Editing a minibinder against a Bacillus DUF3892 protein

The target is a DUF3892 domain-containing protein from Bacillus.

Target sequence: MEVEYLVGVQKNAFGEIMNFQTSSGRIISYRKAVQEIEDGLLSGYDLIPSHQSLPRIHAINMDNGLMNELPPF

Starting binder: SKESAIRIFLKKLRDAIAKQLERQGIDVDKAKNLIIDLALNVVKDMQKDYPIMGASEVPLLDENGKPVKVSFKDIIKIAKEKL

Structure prediction before any mutation:
């Protein structure tokens, strides 16, 4: 079973990420992406605690690490 | 309009799913029910995310680029329509 990474984002009207696309092409919600990072299915990410919301996903090996810079779908 | 915002969102979601299935060698004309089921699963997972963020409606962009808030009930209803 191969470890995956995030390749795309789908955002709402206010630019908040609703869904990701994985390297295998799966589309998963934000909470599912957090779960898969915790489970080790998605590699190369930190979870940063966020005020009164889901943790922020940060890419370890990117200059700014921001998920909102991924290609939109 | 609210309906157009939902249809734009769902088209993008279904198109991404269809591309993934095509890359796997699946004939998407024969997989319409699978595409609908996968899109429904994504929307239902999003619905679980929104109470955590303190919101019960989704702000989507309509056909004019205007933000409109839509309910998950309406998104799910339209998502069940055949492609």
């Amino acid at each position: 079973m191969e470890v995956e990474y995030l390749v795309g984002v789908q955002k709402n009207a206010f630019g908040e990420i609703m869904n990701f696309q994985t390297s295998s092409g799966r589309i998963i919600s934000y909470r599912k992406a957090v779960q898969e990072i915790e489970d080790g299915l998605l590699s190369g990410y930190d979870l940063i605690p966020s005020h009164q919301s889901l943790p922020r996903i940060h890419a370890i090996n990117m200059d700014n690490g921001l998920m909102n810079e991924l290609p939109p779908f | 309009s609210k309906e157009s915002a939902i249809r734009i969102f769902l088209k993008k979601l279904r198109d991404a799913i269809a591309k993934q299935l095509e890359r796997q060698g699946i004939d998407v004309d024969k997989a319409k029910n699978l595409i609908i089921d996968l899109a429904l699963n994504v929307v239902k997972d999003m619905q679980k995310d929104y109470p955590i963020m303190g919101a019960s409606e989704v702000p989507l962009l309509d056909e004019n680029g205007k933000p409109v808030k839509v309910s998950f009930k309406d998104i799910i209803k339209i998502a069940k329509e055949k492609l």

Every structure and outcome here is computed, so all statements about binding are predictions rather than measurements.

Q: The binder's F9, in its first helix, rests against target Q10 and M18. What happens when F9Y adds a hydroxyl to the ring?

A: Predicted affinity is much lower, and the starting design stays. Y9 keeps both contacts and forms hydrogen bonds to target Q10 and N19, but the binder shifts position. Accommodating the hydroxyl may cost more than those bonds repay.

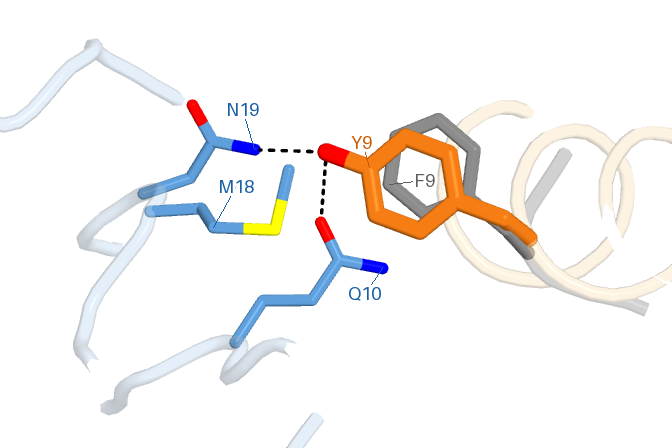
F9Y beside target Q10, M18 and N19, with the old side chain gray, the new one orange and target residues blue. These views use one predicted model apiece and draw its polar contacts as dashes; the text counts only contacts that most of the models share.

Q: In the binder's second helix, D45 lies against target K32. How does D45S, a smaller and uncharged side chain, fare?

A: This edit is expected to hurt badly and is dropped. S45 only grazes target S29, the pose moves, and binder D49 loses its hydrogen bonds to the backbone of target Y30 and R31. An aspartate beside the positive lysine probably helps hold this helix in place.

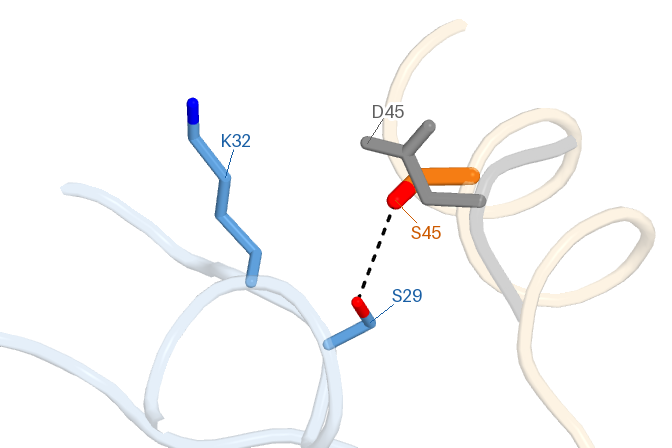
D45S with target S29 and K32.

Q: Binder Q20, in the first helix, touches target G25, while L60, in the binder's first strand, touches target M18. What do Q20D and L60W do together?

A: They lower predicted affinity, so neither is kept. D20 still meets G25, and W60 reaches target N12 as well as M18. Binder V58 gains contact with M18 as F9 loses it, and binder P67 leaves target A13. The bulky tryptophan may disturb its neighbors, though either edit could be responsible.

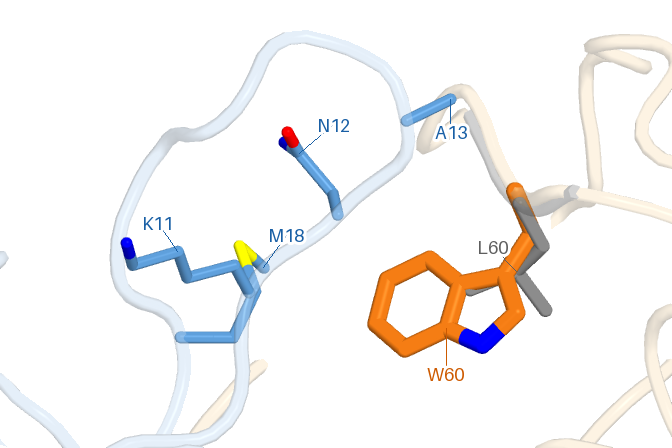
L60W with target K11, N12, A13 and M18.

Q: Binder K12, in the first helix, just brushes target Q10, and D45 sits against target K32. What follows from pairing K12Y with D45E?

A: Predicted affinity falls steeply, and both are discarded. Y12 only skims target Q10 and F73, E45 trades K32 for a faint touch on target S29, and binder P67 loses target A13. Negative charge alone may not suffice at position 45, but the effect of K12Y cannot be separated out.

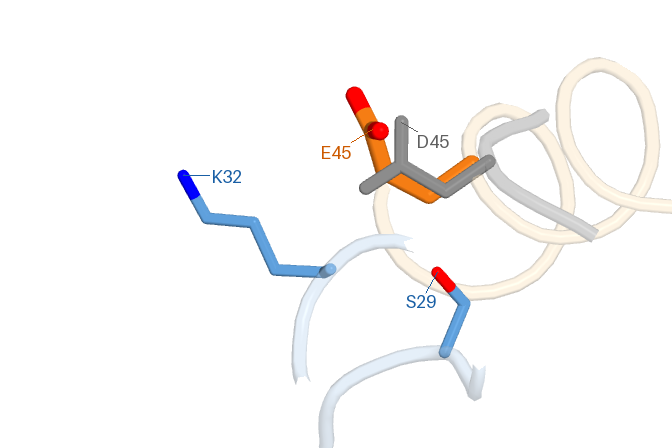
D45E with target S29 and K32.

Q: Binder L60 leans on target M18. What if L60I moves the branch in its side chain?

A: Predicted affinity is about the same, and leucine stays. I60 makes only light contact with target A13 and M18, suggesting that a snug fit is not essential at this position.

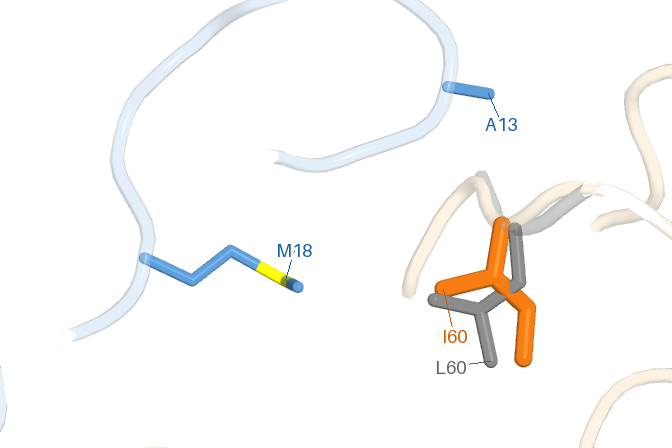
L60I with target A13 and M18.

Q: Binder K48, in the second helix, is at the edge of contact with target R31, and the binder's last residue, L83, has no stable partner on the target. What comes of K48E with L83Q?

A: Predicted affinity is higher, making this the best design so far. E48 forms a salt bridge with R31, while Q83 stays off the target. Binder M53 gains target L54, and binder P67 loses target A13. Replacing a like charge with an opposite one beside the arginine is the likely benefit, although neither edit is tested alone.

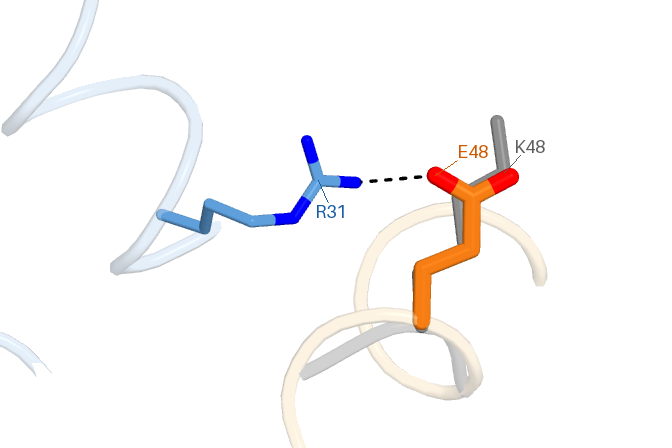
K48E with target R31.

Q: With K48E and L83Q carried forward, consider binder R14, a first-helix residue with no lasting target contact. Does R14L matter?

A: It is expected to help, and it joins the best design so far. L14 makes no lasting contact either. Elsewhere, binder R23 gains a hydrogen bond to the backbone of target S23, and binder I52 loses target L54. Leucine might settle the binder's own fold, but its contacts do not explain the gain.

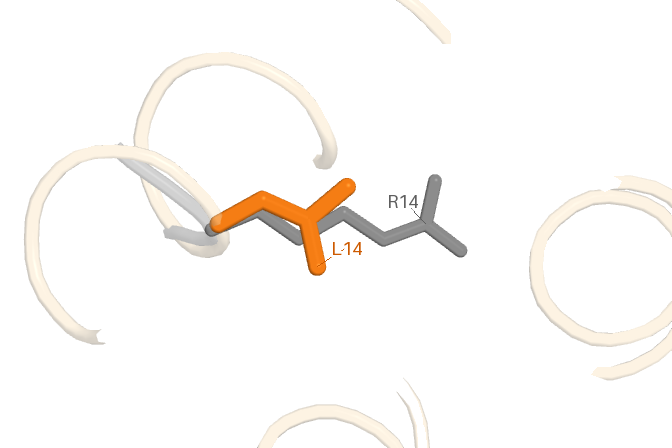
R14L, with no target residue near enough to draw.

Q: A55 sits in a binder loop without a regular target partner. What does the larger side chain of A55L bring?

A: Predicted affinity hardly moves, so alanine remains. L55 brushes target E16, and binder I52 regains target L54. A glancing contact between a hydrophobic side chain and a charged one probably offers little.

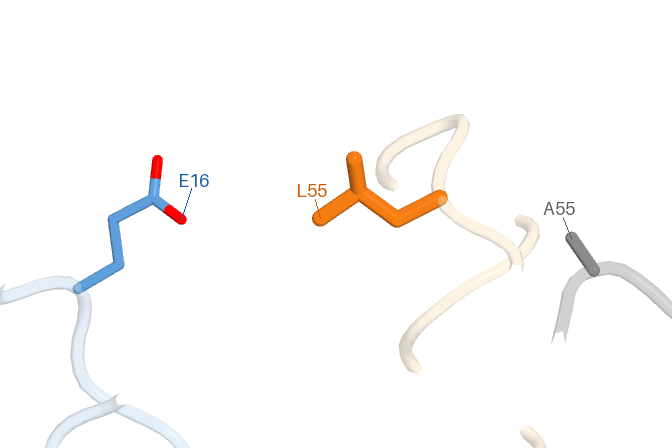
A55L with target E16, the old binder laid onto the new pose.

Q: Binder M46, in the second helix, nestles against target M18 and N19. How does M46Y compare?

A: Predicted affinity is far lower, and methionine is retained. The variant cannot be placed reliably on the target, so its contacts are unknown. A rigid ring may not fit where the flexible methionine does.

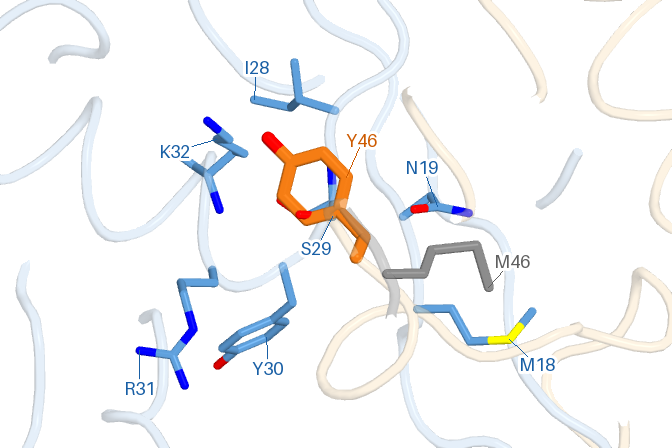
M46Y laid onto the earlier design's pose, with target M18, N19, I28, S29, Y30, R31 and K32.

Q: P59, in the binder's first strand, lies against target N12 and F14 and shares a backbone hydrogen bond with target A13. What is the effect of P59V?

A: It is expected to hurt greatly, and proline stays. No dependable binding arrangement emerges. Proline's ring restricts the backbone, which plausibly shapes this stretch for pairing with the target loop in a way valine cannot.

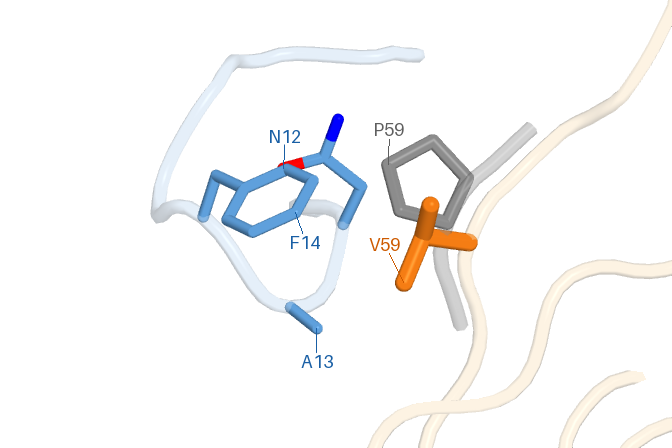
P59V with target N12, A13 and F14.

Q: Along the same binder strand, L61 contacts target A13. What does an aromatic ring, L61F, do there?

A: Expected affinity is essentially unchanged, and the edit is not taken up. F61 still contacts A13. Binder K69 takes over from P67 against target F14, and binder I52 meets target L54. The larger ring seems to find little extra surface to use.

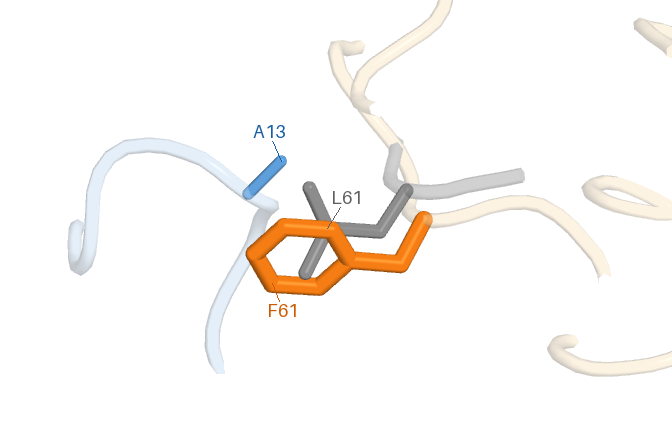
L61F with target A13.

Q: In the best design so far, binder F9 rests on target Q10 and M18, and L13, a helical turn away, lightly touches target Q10 and I27. What about F9Y together with L13V?

A: The pair gives much lower predicted affinity and is set aside. Both positions keep their partners, and binder D45 even gains a salt bridge to target K32, so the contacts do not explain the loss. F9Y alone is unfavorable in the first step, which makes it a suspect, but the share due to L13V is unknown.

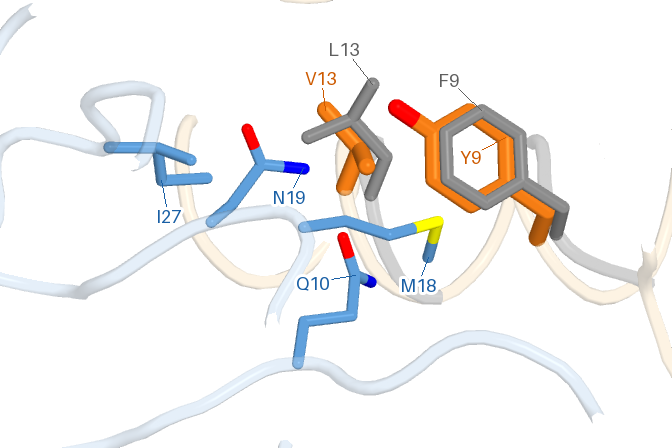
F9Y and L13V with target Q10, M18, N19 and I27.

Q: Return to binder M46, against target M18 and N19. M46K keeps a long, flexible chain and adds a positive charge. What results?

A: A large drop in predicted affinity rules it out. As with tyrosine, the binder has no well-defined placement. Burying a charge is costly, and the two variants together suggest that this site needs a side chain both nonpolar and pliable.

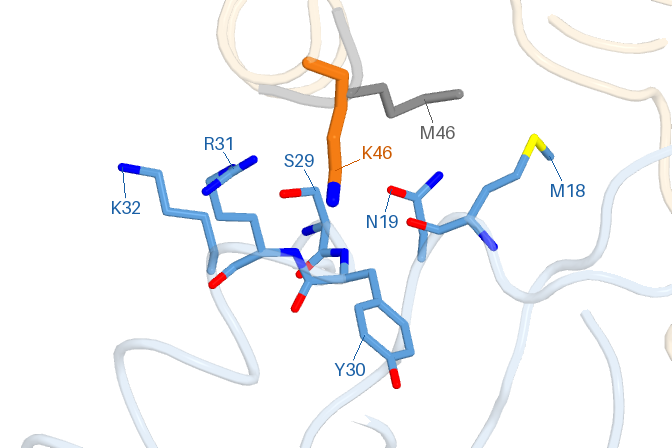
M46K laid onto the earlier design's pose, with target M18, N19, S29, Y30, R31 and K32.

Q: Binder L13 makes only slight contact with target Q10 and I27. How does the design respond to L13K?

A: Predicted affinity is lower by a wide margin, so leucine stays. The modelled complex is too uncertain to read contacts from. Despite its light touch, L13 may belong to a hydrophobic layer between the binder's core and the target, where a charge would be poorly tolerated.

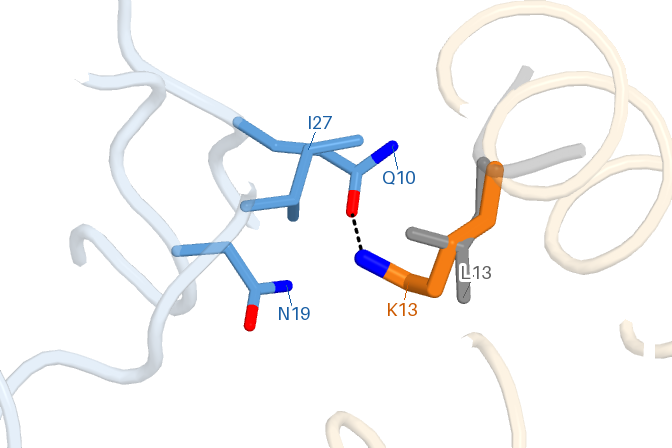
L13K with target Q10, N19 and I27.

Q: This step combines L13K with I17V. Binder I17 is also in the first helix and, like L13, grazes target I27. How does the combination do?

A: It too is expected to hurt severely, and neither edit is kept. Again there is no trustworthy pose. Since L13K does this by itself, the lysine is probably enough to account for the result.

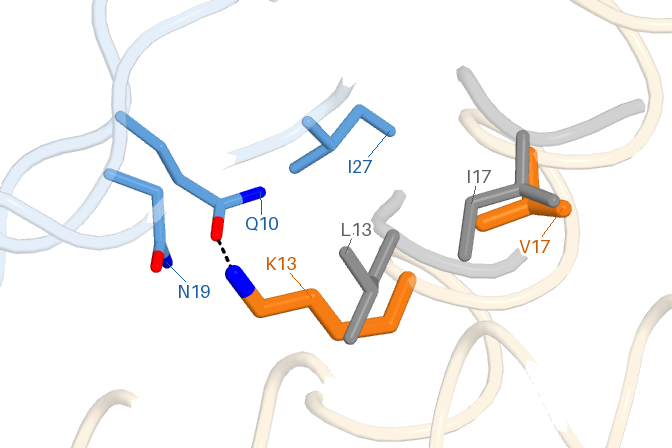
L13K and I17V with target Q10, N19 and I27.

Q: Binder L61 sits against target A13. What happens when L61V shortens it?

A: There is no real change in predicted affinity, and leucine is left in place. V61 still reaches A13, and binder I52 picks up target L54. With valine, leucine and phenylalanine faring alike, size appears to matter little here.

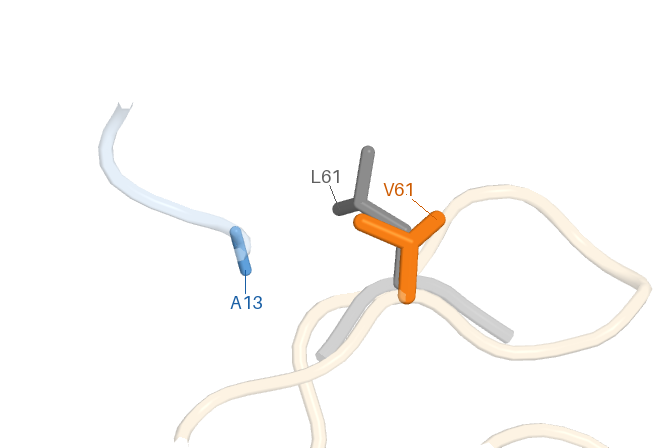
L61V with target A13.

Q: P51, in the binder's second helix, has no consistent contact with the target. What does P51K do?

A: Predicted affinity rises, and the edit enters the best design so far. K51 does not engage the target, but its neighbor Y50 recovers a hydrogen bond to target N12 that is present in the starting design. Removing proline's backbone constraint may let the helix position Y50 better.

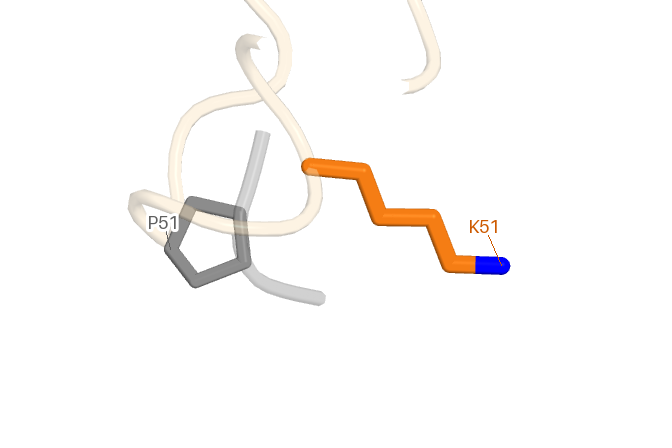
P51K, with no target residue close enough to show.

Q: Binder I17 skims target I27. What is the effect of I17V on its own?

A: Predicted affinity stays about level, and isoleucine is retained. V17 touches I27 just as lightly, while binder I52 loses contact with target R31. The missing methyl group appears to contribute little.

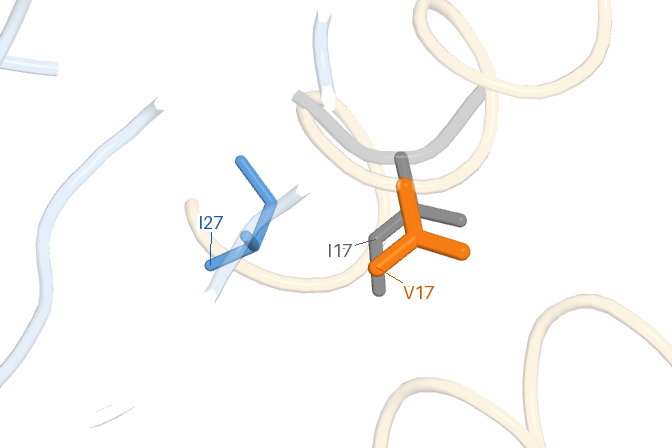
I17V with target I27.

The best design overall carries R14L, K48E, P51K and L83Q. Its predicted affinity is much higher than that of the starting binder, and its interface is modelled with confidence.

Final binder: SKESAIRIFLKKLLDAIAKQLERQGIDVDKAKNLIIDLALNVVKDMQEDYKIMGASEVPLLDENGKPVKVSFKDIIKIAKEKQ

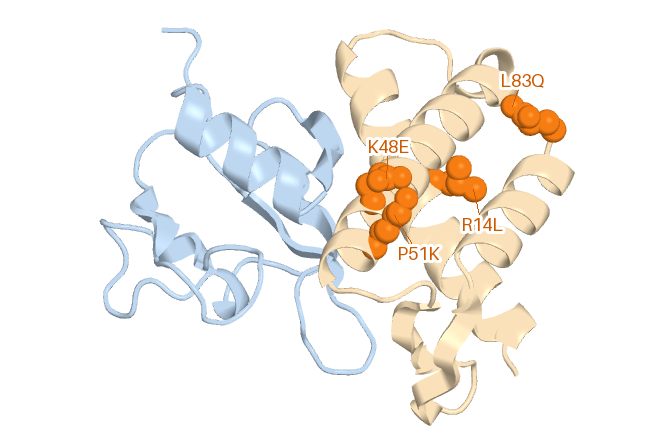
The whole final complex, with the target pale blue, the binder pale orange and side chains that differ from the start as orange spheres.

What does this target want from a binder? The predictions favor a nonpolar center, with binder F9 against target Q10 and M18, a flexible M46 against target M18 and N19, and V42 on target I27. Leucine is preferred to lysine at binder position 13 nearby. Further along the first helix, A16 and Q20 meet target F73 and G25.

Facing target S29 through K32, the predictions favor acidic side chains. Binder D45 lies against target K32, and binder D49 hydrogen bonds to target S29 and the backbone of Y30 and R31. Glutamate at binder position 48 probably suits this positive patch too, although its salt bridge is not among the final design's steady contacts. At the target loop from N12 to F14, the favored binder has P59 for backbone pairing, Y50 for a hydrogen bond and P67 for packing. Binder positions 17, 60 and 61 accept modest hydrophobic swaps with no predicted gain.

The edits to avoid, by these predictions, are tyrosine at binder position 9, lysine at 13, serine and possibly glutamate at 45, tyrosine or lysine at 46, and valine at 59. The favored approach is to preserve the central contacts and adjust positions at or beyond the edge of the interface, as with leucine at 14 and lysine at 51.